Shaping a nanobody against a MerR family regulator

The target was a MerR family transcriptional regulator from an unclassified Pseudonocardia, possibly just one domain of it: MTDRPPTRANLASTSAAARSLGVHQSTLSRWASTGVVHPEARTVGGHMRWDLQKLRDELEAAGAVLPTSQD

The binder was a nanobody of 122 residues, which began as: QVQLVETGGGLVQAGGSLRLSCAASGNTSGIASMGWYRQAPGKQRELVAAIRSDGSTRYADSVQGRFTISRDNAKNAVYLQMNSLTPEDTAVYFCNAFEMLGGNPLNLEAYWGQGTQVTVSS

Let us look first at the site, with residues numbered sequentially along each chain rather than by an antibody scheme. One helical stretch of the target carried R30, W31 and T34, followed by a loop with G35, V36 and H38. Another carried the acidic D57, E58 and E60, then the small A61 and A62, before running into a loop at G63.

All the structures and binding effects described here were inferred by computation, and none was observed in an experiment. The starting nanobody could not be placed on the target with confidence. Each step mutated the best design so far, the working design, and was compared with it.

We began in CDR3 with N107->D, and predicted affinity stayed about the same. The mutation swapped an amide for a negative charge, but neither version had a reliable pose, so there were no contacts to interpret. The starting sequence remained the working design.

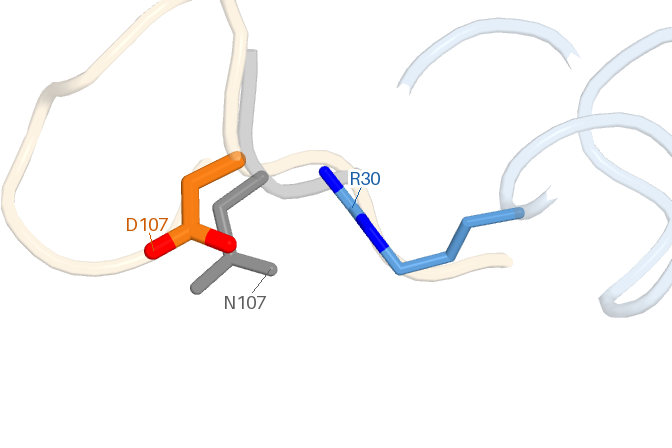
N107->D is shown near target R30, with the old side chain gray, the new one orange and target residues blue, as in all the close-ups. Each close-up shows one of several predicted models, with close polar atoms joined by dashes; the discussion ignores those that don't recur across predictions.

With R58->K, in CDR2, predicted affinity increased, and this became the working design. A credible complex now appeared, with K58 lying against the target's D57 and E60 and forming salt bridges to them. Arginine is positive too, so charge alone could not explain the gain. Perhaps the slimmer lysine fitted where the broad guanidinium group did not.

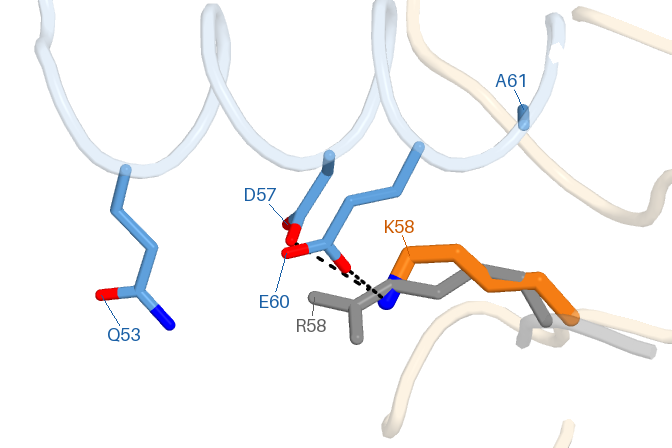
R58->K is shown with target Q53, D57, E60 and A61.

Next came S33->W/L106->F/A110->Y, which sharply decreased predicted affinity. In CDR1, S33 had hydrogen-bonded to the backbone of target A61 and rested on A62. In CDR3, L106 had packed against target W31, with backbone hydrogen bonds to R30 and W31, while A110 touched V36. With aromatics at all three positions, no dependable pose remained. Crowding seemed likely, though we could not blame any one mutation.

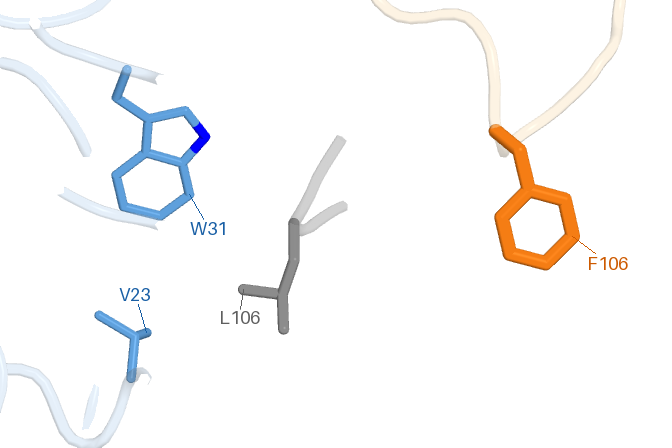
L106->F is shown with target V23 and W31, the variant laid onto the earlier design's pose.

L108->I, in CDR3, left predicted affinity essentially unchanged. Leucine had contacted target V36, and isoleucine reached W31 as well. Either isomer apparently suited this hydrophobic patch, and the working design kept leucine.

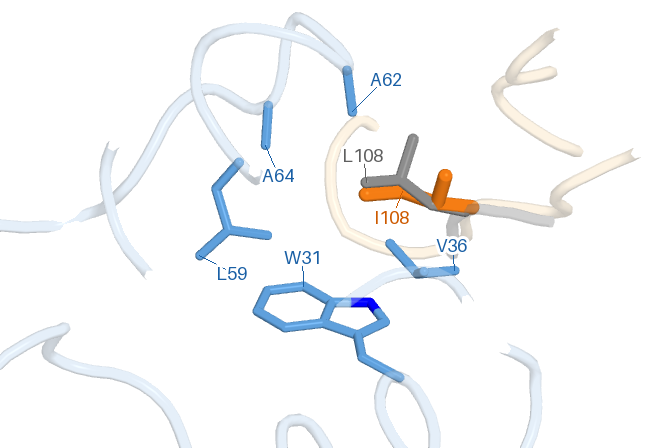
L108->I is shown with target W31, V36, L59, A62 and A64.

At F98->I, also in CDR3, predicted affinity rose, and the mutation was carried forward. Phenylalanine had packed against target V36 and A62, whereas isoleucine in this model retained only A62. Notice what happened in the binder's framework, though: Y37 gained a hydrogen bond to target E58, and Q44 gained one to the backbone of E40. Removing the ring may have let the nanobody settle more closely.

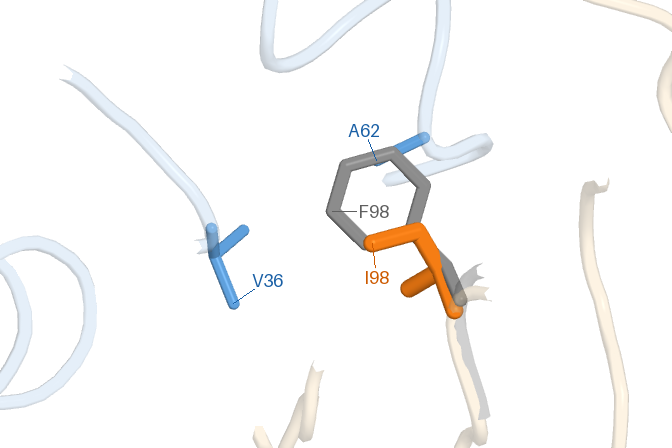
F98->I is shown with target V36 and A62.

S33->A made no appreciable difference to predicted affinity. Alanine gave up the hydrogen bond to the backbone of target A61 but still sat on A62, and the binder's A110 picked up target G35. The hydroxyl therefore looked dispensable, although serine stayed in the working design.

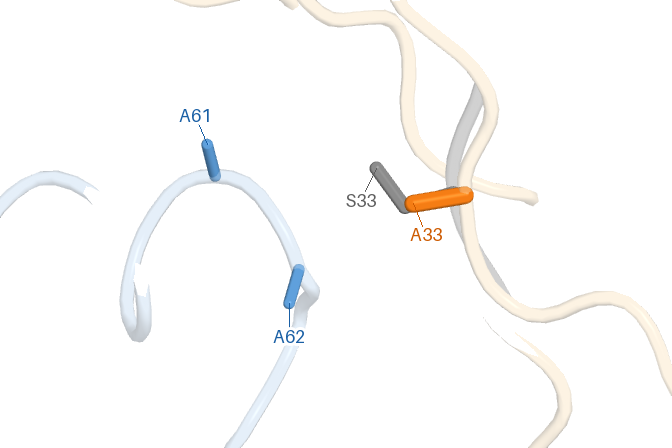
S33->A is shown with target A61 and A62.

For K58->R/L108->P/A110->L, the decrease in predicted affinity was large. K58 had paired with target D57 and E60, L108 now lay against W31 and V36, and A110 touched V36. The variant could no longer be placed reliably. Restoring arginine, constraining the loop with proline or adding bulk at 110 could each have been responsible.

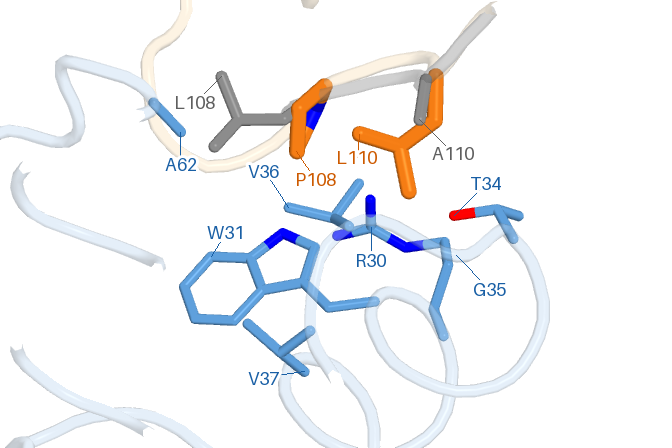
L108->P and A110->L are shown with target R30, W31, T34, G35, V36, V37 and A62, the variant laid onto the earlier design's pose.

Predicted affinity decreased with I98->V/L106->F/A110->S. Locally, little seemed amiss. V98 still touched target A62, and F106 kept leucine's packing on V23 and W31 and its backbone bond to W31. S110 even added hydrogen bonds to the backbone of T34 and G35. Elsewhere, however, the binder's Y37 lost its bond to target E58, and P105 lost contact with V65. The combination may have shifted the binder's seating, and new hydrogen bonds were no guarantee of a gain.

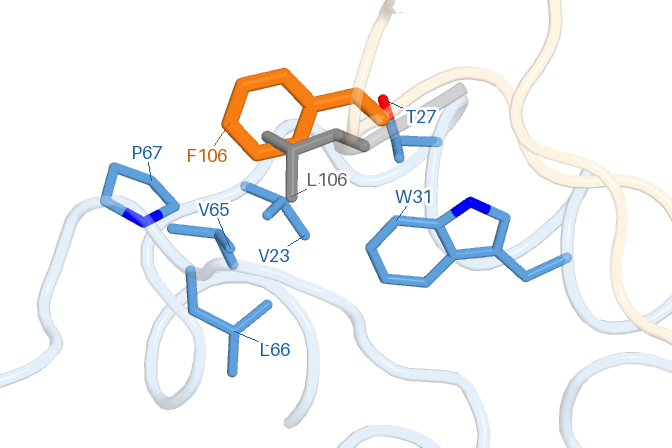
L106->F is shown with target V23, T27, W31, V65, L66 and P67.

L108->Y brought a steep fall in predicted affinity. Leucine had nestled against target W31 and V36, and with tyrosine no convincing pose was found. Since isoleucine had been tolerated, the likely trouble was fitting a large, rigid ring with a polar tip into a space suited to an aliphatic chain.

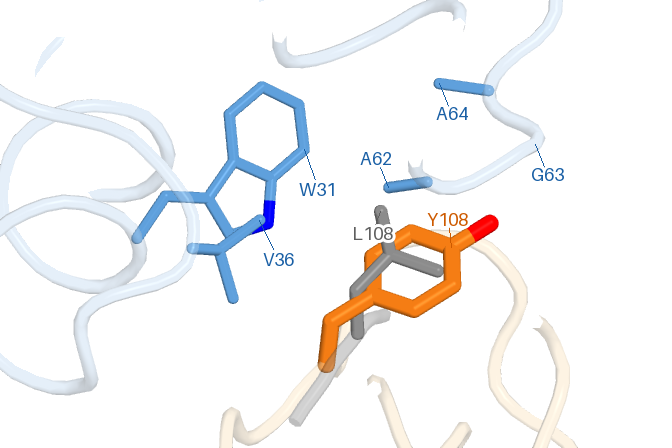
L108->Y is shown with target W31, V36, A62, G63 and A64.

M100->R, in CDR3, increased predicted affinity and joined the working design. Methionine and arginine both only grazed target G63. Elsewhere, the binder's Y37 gained packing against target E58, while P105 lost it against V65. The contacts at position 100 did not explain the gain.

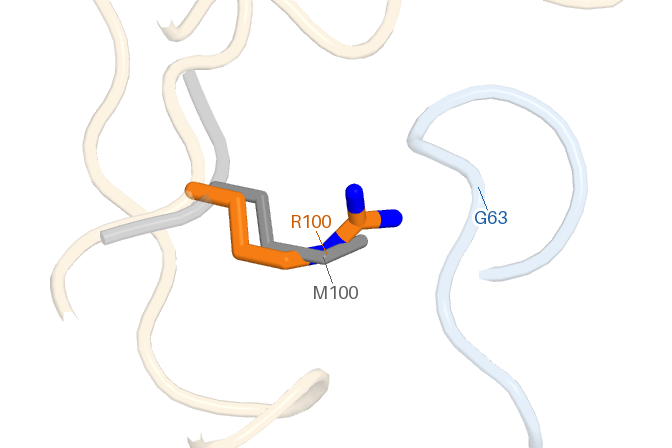
M100->R is shown with target G63.

Then came T28->L/A32->L/N107->D, and predicted affinity went up, so all three were kept. In CDR1, position 28 had no lasting contact before or after, and L32 brushed target G63 as well as the A62 that alanine had brushed. Position 107 remained only just in touch with target R30, so a salt bridge could not be claimed. Meanwhile, the binder's S33 moved its hydrogen bond from the backbone of target A61 to that of A62. A small adjustment of CDR1 was plausible, but the credit belonged to the set.

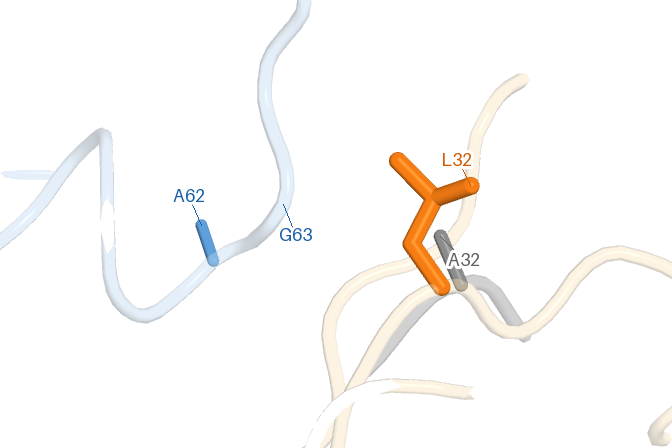
A32->L is shown with target A62 and G63.

After S33->I, predicted affinity dropped heavily. Serine had been tucked against target A62, bonded to its backbone, and isoleucine left the complex without a trustworthy pose. Recall that alanine had lacked the hydroxyl at no evident cost. That pointed to size: a branched side chain probably had no room so close to the target's backbone.

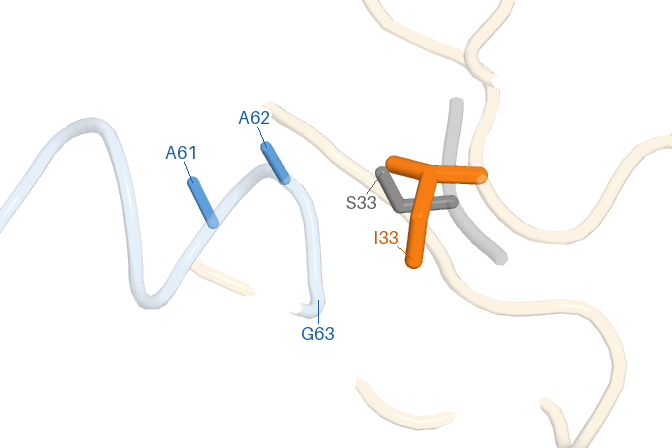
S33->I is shown with target A61, A62 and G63.

L32->D/K58->D/L108->M also decreased predicted affinity by a wide margin. D58 replaced the salt bridges with a negative charge close to target E60. D32 only skimmed A62, and M108 kept W31 but traded V36 for A64. The binder also lost the bond from S33 to target A62 and the packing of R52 on G63. Charge repulsion was a natural suspect, though this step did not isolate it.

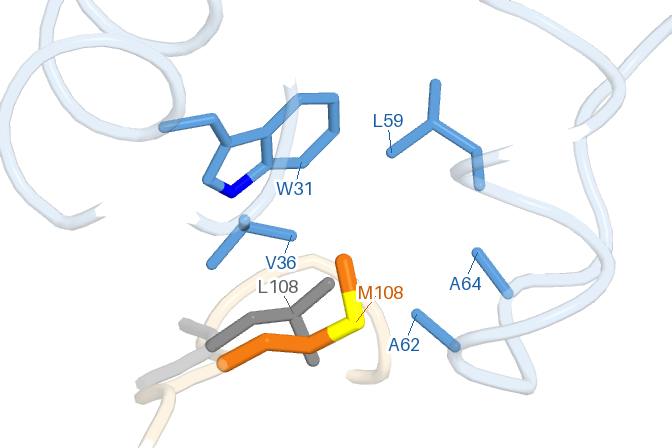
L108->M is shown with target W31, V36, L59, A62 and A64.

With K58->G, predicted affinity held roughly level. Glycine made no sustained contact, giving up the salt bridges to target D57 and E60 and the packing on A61. So the lysine was not essential by this stage, and its earlier benefit may have come partly from removing arginine. The working design retained K58.

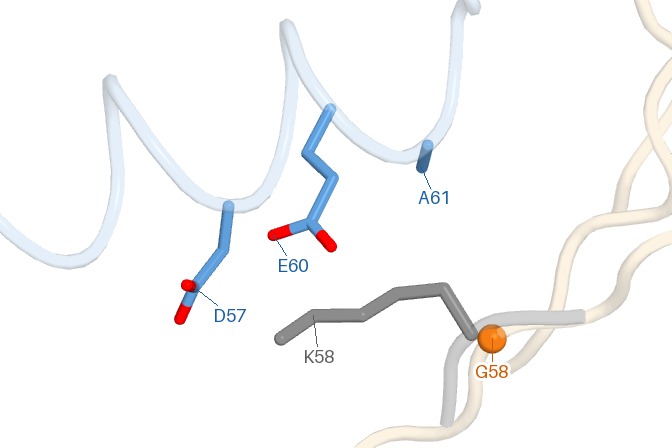
K58->G is shown with target D57, E60 and A61.

R52->K, in CDR2, scarcely moved predicted affinity and was not adopted. Lysine preserved the packing on target G63 but lost arginine's hydrogen bond to the backbone of E60. The binder's S33 gained a bond to the backbone of A61, which may have compensated.

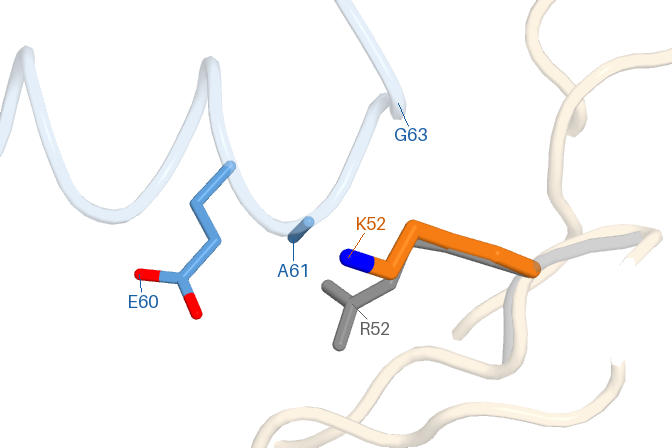
R52->K is shown with target E60, A61 and G63.

S33->A/R52->K/E109->I likewise gave about the same predicted affinity. A33 and K52 still packed on target A62 and G63, respectively, without the former hydrogen bonds. In CDR3, I109 lightly touched target T34 as well as the V36 that glutamate had grazed. The binder's L47 gained contact with target D57 and L108 with A64, while K58 lost A61 and I98 lost V36, which it had regained by then. These exchanges apparently balanced out, and the working design stood.

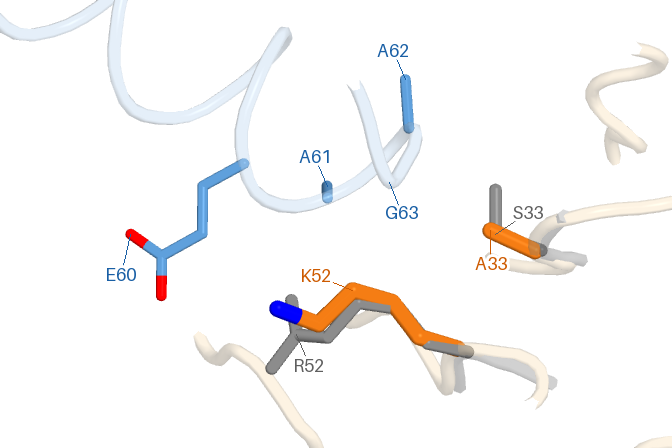
S33->A and R52->K are shown with target E60, A61, A62 and G63.

E99->Q, in CDR3, had no clear effect on predicted affinity. Neither residue made persistent contact with the target, so removing the charge seemed to matter little, and glutamate stayed.

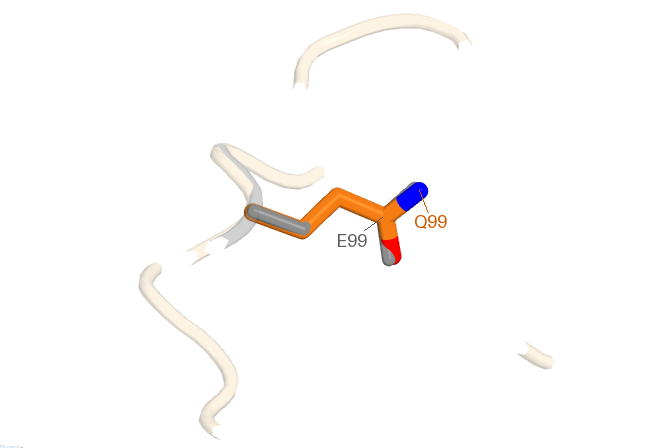
E99->Q is shown, with no target residue close enough to be drawn.

The best design overall thus carried T28->L/A32->L/R58->K/F98->I/M100->R/N107->D. It had a confidently modelled interface and far higher predicted affinity than the start. Its sequence was: QVQLVETGGGLVQAGGSLRLSCAASGNLSGILSMGWYRQAPGKQRELVAAIRSDGSTKYADSVQGRFTISRDNAKNAVYLQMNSLTPEDTAVYFCNAIERLGGNPLDLEAYWGQGTQVTVSS

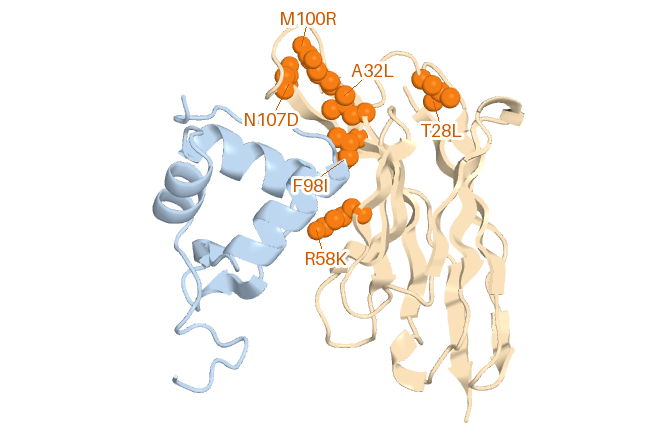
The whole final complex is shown with the target pale blue, the binder pale orange and the side chains that differ from the start as orange spheres.

So what did this target want? The predictions favored compact hydrophobic side chains in CDR3: L106 against target V23 and W31, with backbone bonds to R30 and W31, leucine or isoleucine at 108 against W31 and V36, I98 against V36 and A62, and A110 against G35 and V36. In the framework, Y37 bonded to target E58 and joined W112 against H38, though neither was mutated.

Around target A61 and A62, where the binder's L47 and A50 lay on A61, the predictions favored a small serine or alanine at 33. Arginine or lysine served at 52, beside target G63. Facing D57 and E60, lysine at 58 was preferred to arginine, although glycine later did about as well. They argued against bulk at 33 and tyrosine at 108 and, less firmly because the mutations came in groups, against large residues at 110, phenylalanine at 106, proline at 108 and a negative charge at 58.